Engineer: The target is a retrotransposon gag domain-containing protein from Trifolium.

Target sequence: MGLEKPPPMEVYDGSSDPDKNLENMEAVLNYRGLQGAVKCKLFPTTFRKSEMNWYKSLPPNSINSWSDLCHQFTTHFMASHLHNLRPGHTQS

Starting binder: PRFKIPGFTIEYDGKPYYEAEVIYDPDGGLDGLVDVDVVEYPEPPNKAEVNEMIFDRVAEVQRRAQ

The two are predicted to dock like this:
């Protein structure tokens, strides 16, 4: 257990870099000594509506490790994050 | 062998925001996966604080189960 230096808890709001959010969240979880399987169950509790909708849409058994969850999360939300930075679509 | 840890509820301002039951399942595939059933309620006004309470409580349950 760390002494007096737990990382601050921050809830992902969709405006920041998903990789940075995962680094912070992994540190928060690891500080508490949580097992990888438990981390996979706890990370989604930090999700807001859109993240939770994505998470609930995943096929059963599609996440087999903490690394897998992190990869799928960043892949999905990095694309969405970059999309929000783009000018409007040509078609709408 | 599977075992069950007593459930708990995280409340904020008198409202339940997180309910969990921890089930250890060594055959679950993630290094003896602890299966936590999460019941979501409306998003709390201080989600960061509620999430810290959830993480601390589950960590305590995990330690007691081992």
């Amino acid at each position: 257990m760390g002494l007096e230096k737990p990382p601050p808890m921050e809830v992902y709001d969709g405006s920041s870099d998903p990789d940075k959010n995962l680094e912070n969240m992994e540190a928060v979880l690891n500080y508490r000594g949580l097992q990888g399987a438990v981390k996979c169950k706890l990370f989604p509790t930090t999700f807001r509506k859109s993240e939770m909708n994505w998470y609930k849409s995943l096929p059963p058994n599609s996440i087999n490790s903490w690394s897998d969850l992190c990869h799928q999360f960043t892949t999905h939300f990095m694309a969405s994050h970059l999309h929000n930075l783009r000018p409007g679509h040509t078609q709408s | 062998p599977r075992f069950k840890i007593p459930g708990f509820t995280i409340e904020y301002d008198g409202k339940p925001y997180y309910e969990a039951e921890v089930i250890y399942d060594p055959d679950g595939g993630l290094d003896g996966l602890v299966d936590v059933d999460v019941v979501e309620y409306p998003e709390p006004p201080n989600k960061a604080e509620v999430n810290e309470m959830i993480f601390d409580r589950v960590a305590e349950v995990q330690r007691r189960a081992q």

Analyst: All structures and binding effects here are computed predictions, not experimental measurements.

Engineer: The first trial swaps E to D at position 52 and Q to L at position 62, both in the binder's helix. What happens?

Analyst: Computed binding stays about level. Binder E52 rests against target M9, whereas the shorter D52 touches target P8 and forms salt bridges with K5 and R32. Binder L62 cannot make the hydrogen bonds that Q62 offers to the backbone of target G33 and Q35, and leans on target V38 instead. Gains and losses may cancel. The starting design remains the current lead.

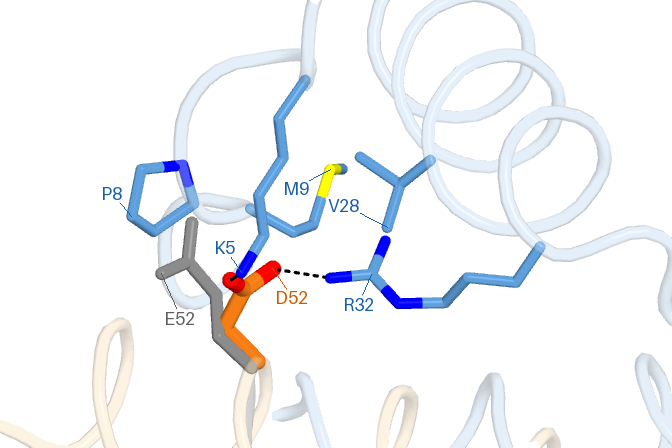
E to D at binder position 52 near target K5, P8, M9 and R32, with the old side chain gray, the new one orange and target residues blue. Here and below, any dashes link polar atoms that lie close in one sampled model; only those that persist from model to model count as bonds in the text.

Engineer: What about V to I at position 36, in a strand, with F to I at position 55, in the helix?

Analyst: The predicted effect is negative, so neither is kept. In the current lead, binder V36 has no lasting contact, but F55 nestles among target M9, M25, V28, L29, R32, L42 and T46. The variant cannot be placed reliably on the target. A smaller, branched isoleucine probably fills that largely hydrophobic patch less well than an aromatic ring, although the swaps are not tested apart.

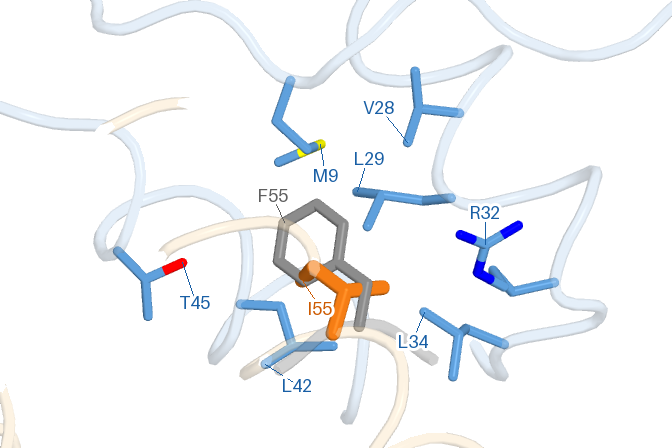
F to I at binder position 55, with target M9, V28, L29, R32 and L42.

Engineer: Next come G to R at position 7, N to L at position 51 and I to L at position 54.

Analyst: This variant is superior by the score and becomes the current lead. In the binder's helix, N51 hydrogen-bonds to target T45, while L51 gives that up and lies against target M9, T45 and T46. Leucine may suit the methionine and the threonine methyl groups better than an amide does. Binder position 54 only grazes the target before and after, and strand position 7 has no stable contact. Elsewhere, binder V36 reaches target V38, and binder K47 bonds to the backbone of target F47. No swap can take the credit alone.

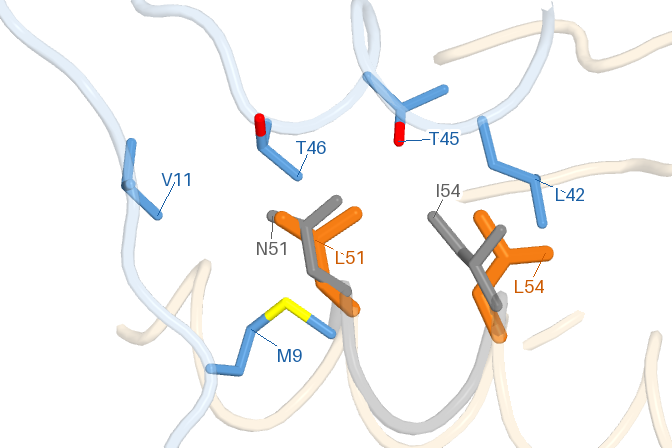
N to L at binder position 51 and I to L at position 54, with target M9, L42, T45 and T46.

Engineer: And K to R at position 15?

Analyst: The predicted effect is neutral, and the current lead stands. This binder strand position keeps its positive charge, and neither side chain engages the target.

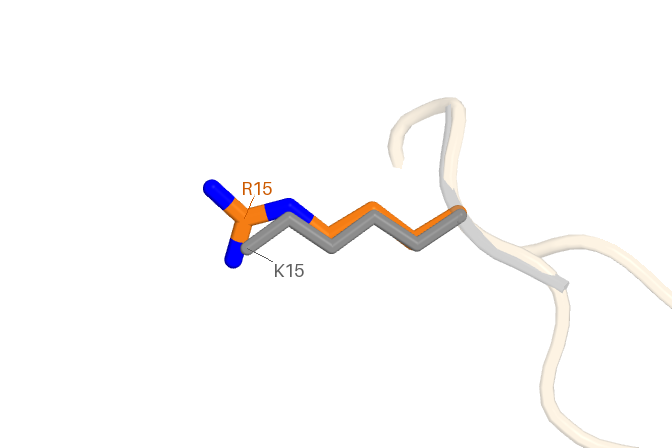
K to R at binder position 15, with no target residue near enough to show.

Engineer: How do E to A at position 52, V to I at position 58 and Q to G at position 66 fare?

Analyst: They roughly tie with the current lead and are not carried forward. Binder A52 still touches target M9, though without the hydrogen bond that E52 now makes to its backbone, which suggests that bond is dispensable. Binder V58 meets target L34 and L42, while I58 meets only L42. Position 66, at the binder's tail, stays out of the interface.

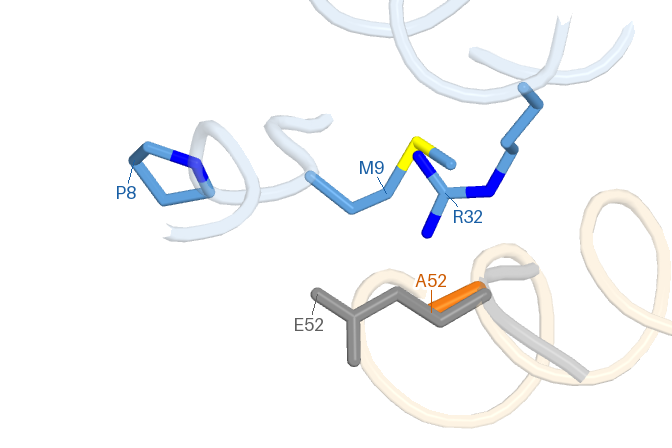
E to A at binder position 52, beside target P8, M9 and R32.

Engineer: The next trial has F to R at position 55, Q to F at position 62 and Q to R at position 66.

Analyst: Computed binding goes down sharply, so the current lead stays. The binder loses the F55 ring that sits among target M9, M25, L29 and L42, along with the Q62 amide that bonds to target G33. No trustworthy arrangement emerges, leaving the new contacts unknown. Putting a charged arginine into a hydrophobic patch is the likeliest cause, but the other swaps may contribute.

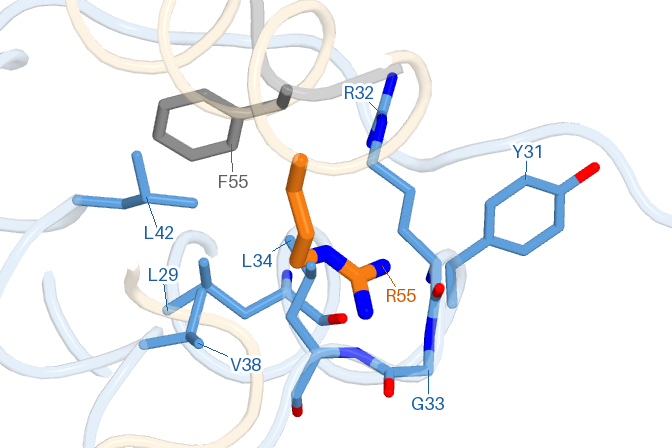
F to R at binder position 55, with the variant overlaid on the earlier design's pose near target L29, R32, L34 and L42.

Engineer: What do R to P at position 2 and P to E at position 45 do?

Analyst: By the score, next to nothing, and neither is adopted. Both sit in binder loops, with no persistent target contact in either version.

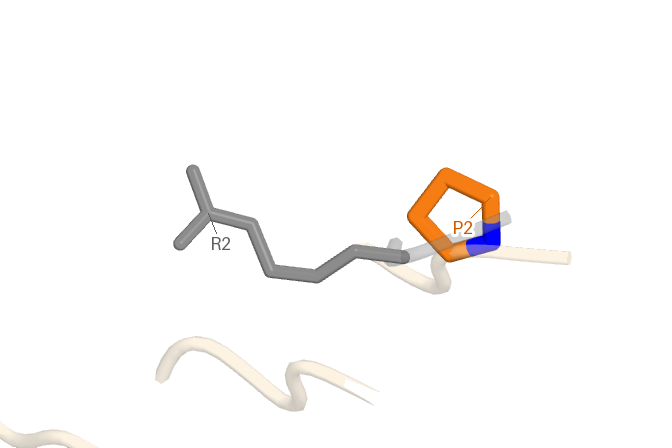
R to P at binder position 2, with no target residue within drawing range.

Engineer: Within the helix, what about L to M at position 51, D to E at position 56 and A to I at position 59?

Analyst: That combination is inferior by the score and is dropped. Binder M51 extends to target E10 and V11 but leaves T45. Binder D56 has a salt bridge with target R32, which the longer E56 merely brushes, although binder E52 picks up such a bridge. Binder I59 touches target R32 and L34, as the alanine does. Binder F55 also loses target M25, among other losses, so the longer side chains may disturb the helix's fit.

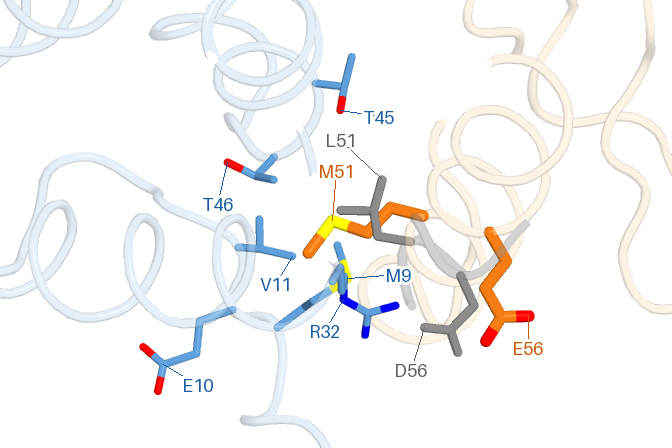
L to M at binder position 51 and D to E at position 56, with target M9, V11, R32, T45 and T46.

Engineer: Then there are P to V at position 6 and L to I at position 33.

Analyst: Computed binding goes up, making this the current lead. In a binder loop, L33 only skims target A37, whereas I33 settles against target V38, a natural hydrophobic pairing. Binder L54 also gains contact with target T45. Position 6 has no steady partner on the target, but valine generally suits a strand better than proline, so either swap could be responsible.

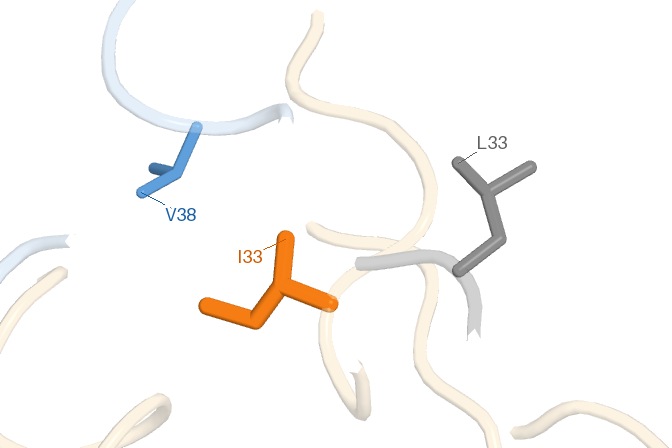
L to I at binder position 33 beside target V38, with the old binder overlaid on the new pose.

Engineer: What follows from D to N at position 27, V to T at position 39 and P to E at position 42?

Analyst: The predicted effect is positive, and all three join the current lead. Binder positions 27 and 42 lie in loops and 39 in a strand. None holds onto the target before or after, so the contacts do not explain the gain.

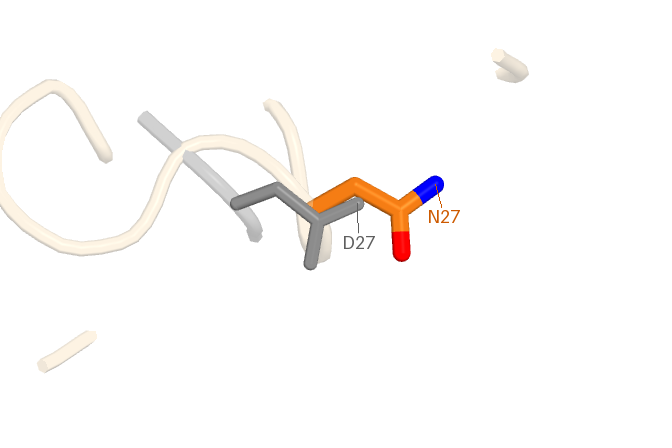
D to N at binder position 27, with no target residue close enough to appear.

Engineer: Now take I to F at position 33, A to M at position 48 and V to E at position 58.

Analyst: The result is far inferior by the score and is set aside. In the current lead, binder I33, A48 and V58 rest on target V38, M9 and L42 respectively. The variant's placement is too uncertain to read contacts from. A charged glutamate facing a leucine could be costly, and the bulkier phenylalanine and methionine could crowd the interface.

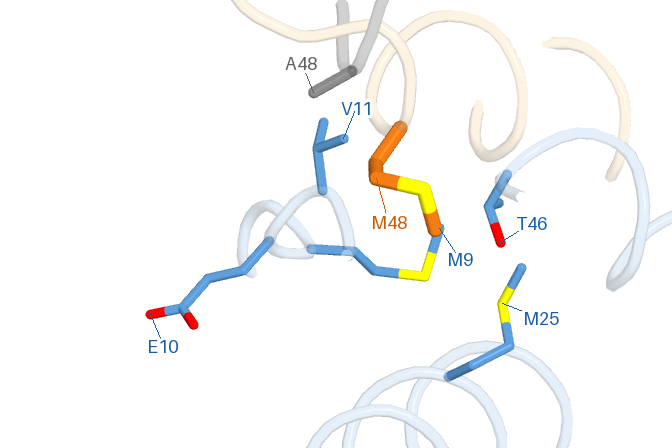
A to M at binder position 48, with target M9, E10, V11, M25 and T46.

Engineer: Does E to K at position 49 change anything?

Analyst: Computed binding is essentially unchanged, as is the current lead. Neither residue at this binder helix position makes a stable target contact, which may be why reversing the charge is tolerated.

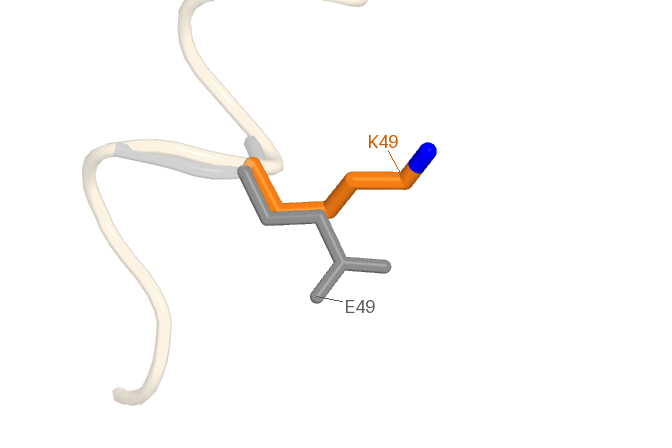
E to K at binder position 49, with no target residue nearby to draw.

Engineer: And G to P at position 32?

Analyst: This swap has a positive predicted effect and enters the current lead. Neither residue in this binder loop engages the target itself. However, the backbone of binder L30 gains a hydrogen bond to target Q35, and binder V36 gains contact with target K41. Proline restricts a backbone that glycine leaves flexible, so it plausibly holds the loop in a shape that suits the target.

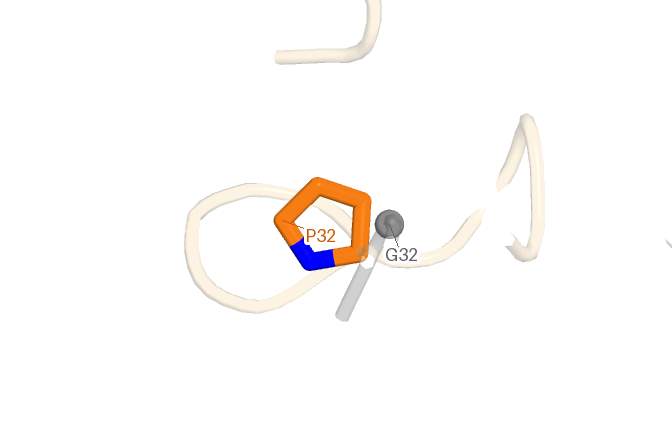
G to P at binder position 32, with no target residue close enough to include.

Engineer: How about I to Y at position 23, A to S at position 48 and E to Q at position 52?

Analyst: Computed binding goes down, and the current lead holds. Binder strand position 23 stays clear of the target, and S48 touches target M9 as the alanine does. Binder Q52 trades the hydrogen bond to target M9 for bonds to P7 and R32. Meanwhile, binder L30 loses its bond to target Q35, and binder E43 no longer lies against target R48. The new hydrogen bonds may come at the expense of fit elsewhere.

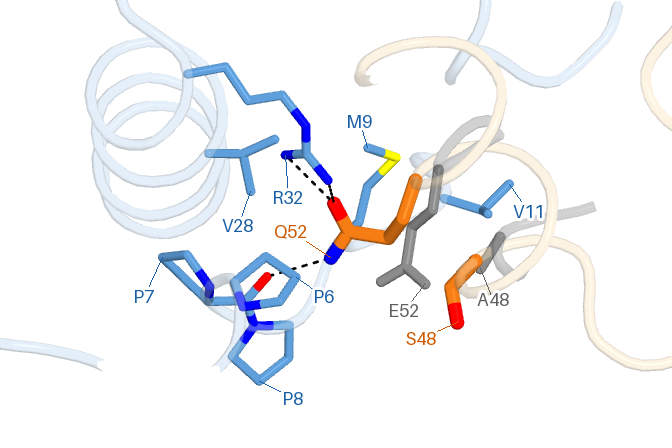
E to Q at binder position 52 and A to S at position 48, with target P6, P7, M9 and R32.

Engineer: What does A to Q at position 59 give?

Analyst: It is about equal by the score, so the alanine stays. Binder A59 touches target L34, while Q59 reaches target R32 and bonds to its backbone. Binder D31 gains contact with target Q35, but binder L30 and E52 lose their hydrogen bonds to the target. It looks like an even exchange.

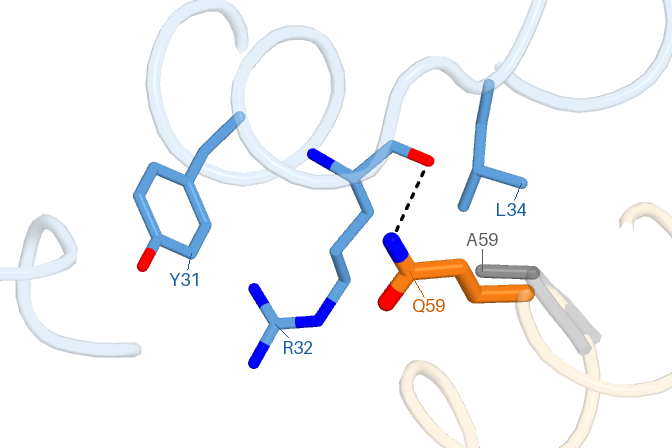
A to Q at binder position 59, beside target Y31, R32 and L34.

Engineer: And L to I at position 30 with E to L at position 52?

Analyst: The predicted effect is strongly negative, and both are discarded. Binder I30 scarcely reaches target Q35, losing the backbone hydrogen bond, and L52 touches target M9 without bonding to it. Both bonds also vanish harmlessly in the previous trial, so they hardly explain the drop. Lost packing of binder E43 against target R48 and of binder F55 against target R32 may matter more, but neither swap can be singled out.

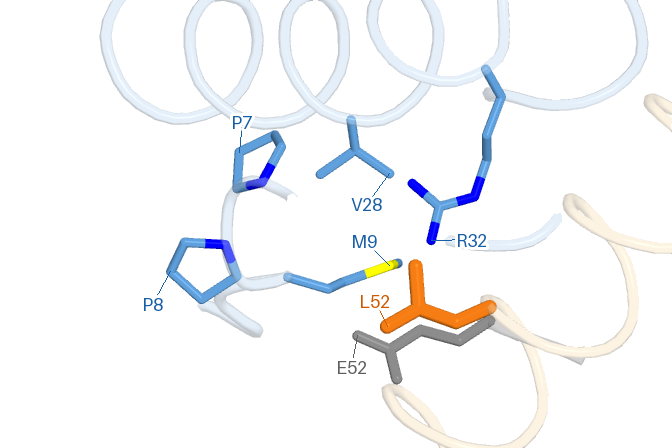
E to L at binder position 52, with target P7, P8, M9, V28 and R32.

Engineer: Which design comes out best overall?

Analyst: The one from the trial of G to P at position 32. It also carries binder V6, R7, N27, I33, T39, E42, L51 and L54. It is far superior to the start by the score, and its interface is predicted with confidence.

Final binder: PRFKIVRFTIEYDGKPYYEAEVIYDPNGGLDPIVDVDVTEYEEPPNKAEVLEMLFDRVAEVQRRAQ

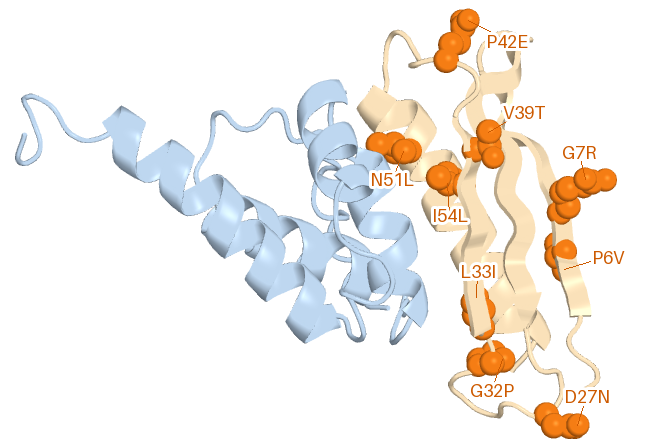
The whole final complex, with the target pale blue, the binder pale orange and side chains that differ from the start as orange spheres.

Engineer: So what does this target want from a binder?

Analyst: The predictions favor a helix with a hydrophobic face, centered on an aromatic F55 in the patch around target M9, M25, V28, L29 and L42. Beside it, they favor leucines at binder positions 51 and 54 against target T45, a nonpolar V58 against target L42, and a small A48 against target M9.

Polar contacts ring that core. Acidic binder E43 and D56 pair with target R48 and R32, and binder D35 with target K41. Binder K47 and Q62 bond to the backbone of target F47 and G33. The favored binder loop has proline at position 32, with aliphatic I33 and the nearby strand's V36 covering target V38.

The predictions argue against replacing binder F55, putting a charge at position 58, enlarging positions 33 and 48, or lengthening positions 51 and 56. At position 52, variants with D or A hold level, while those with Q or L fall. All these cautions come from combined swaps, so they are inferences. Positions outside the interface deserve attention too, since some swaps there raise computed binding without any direct contact.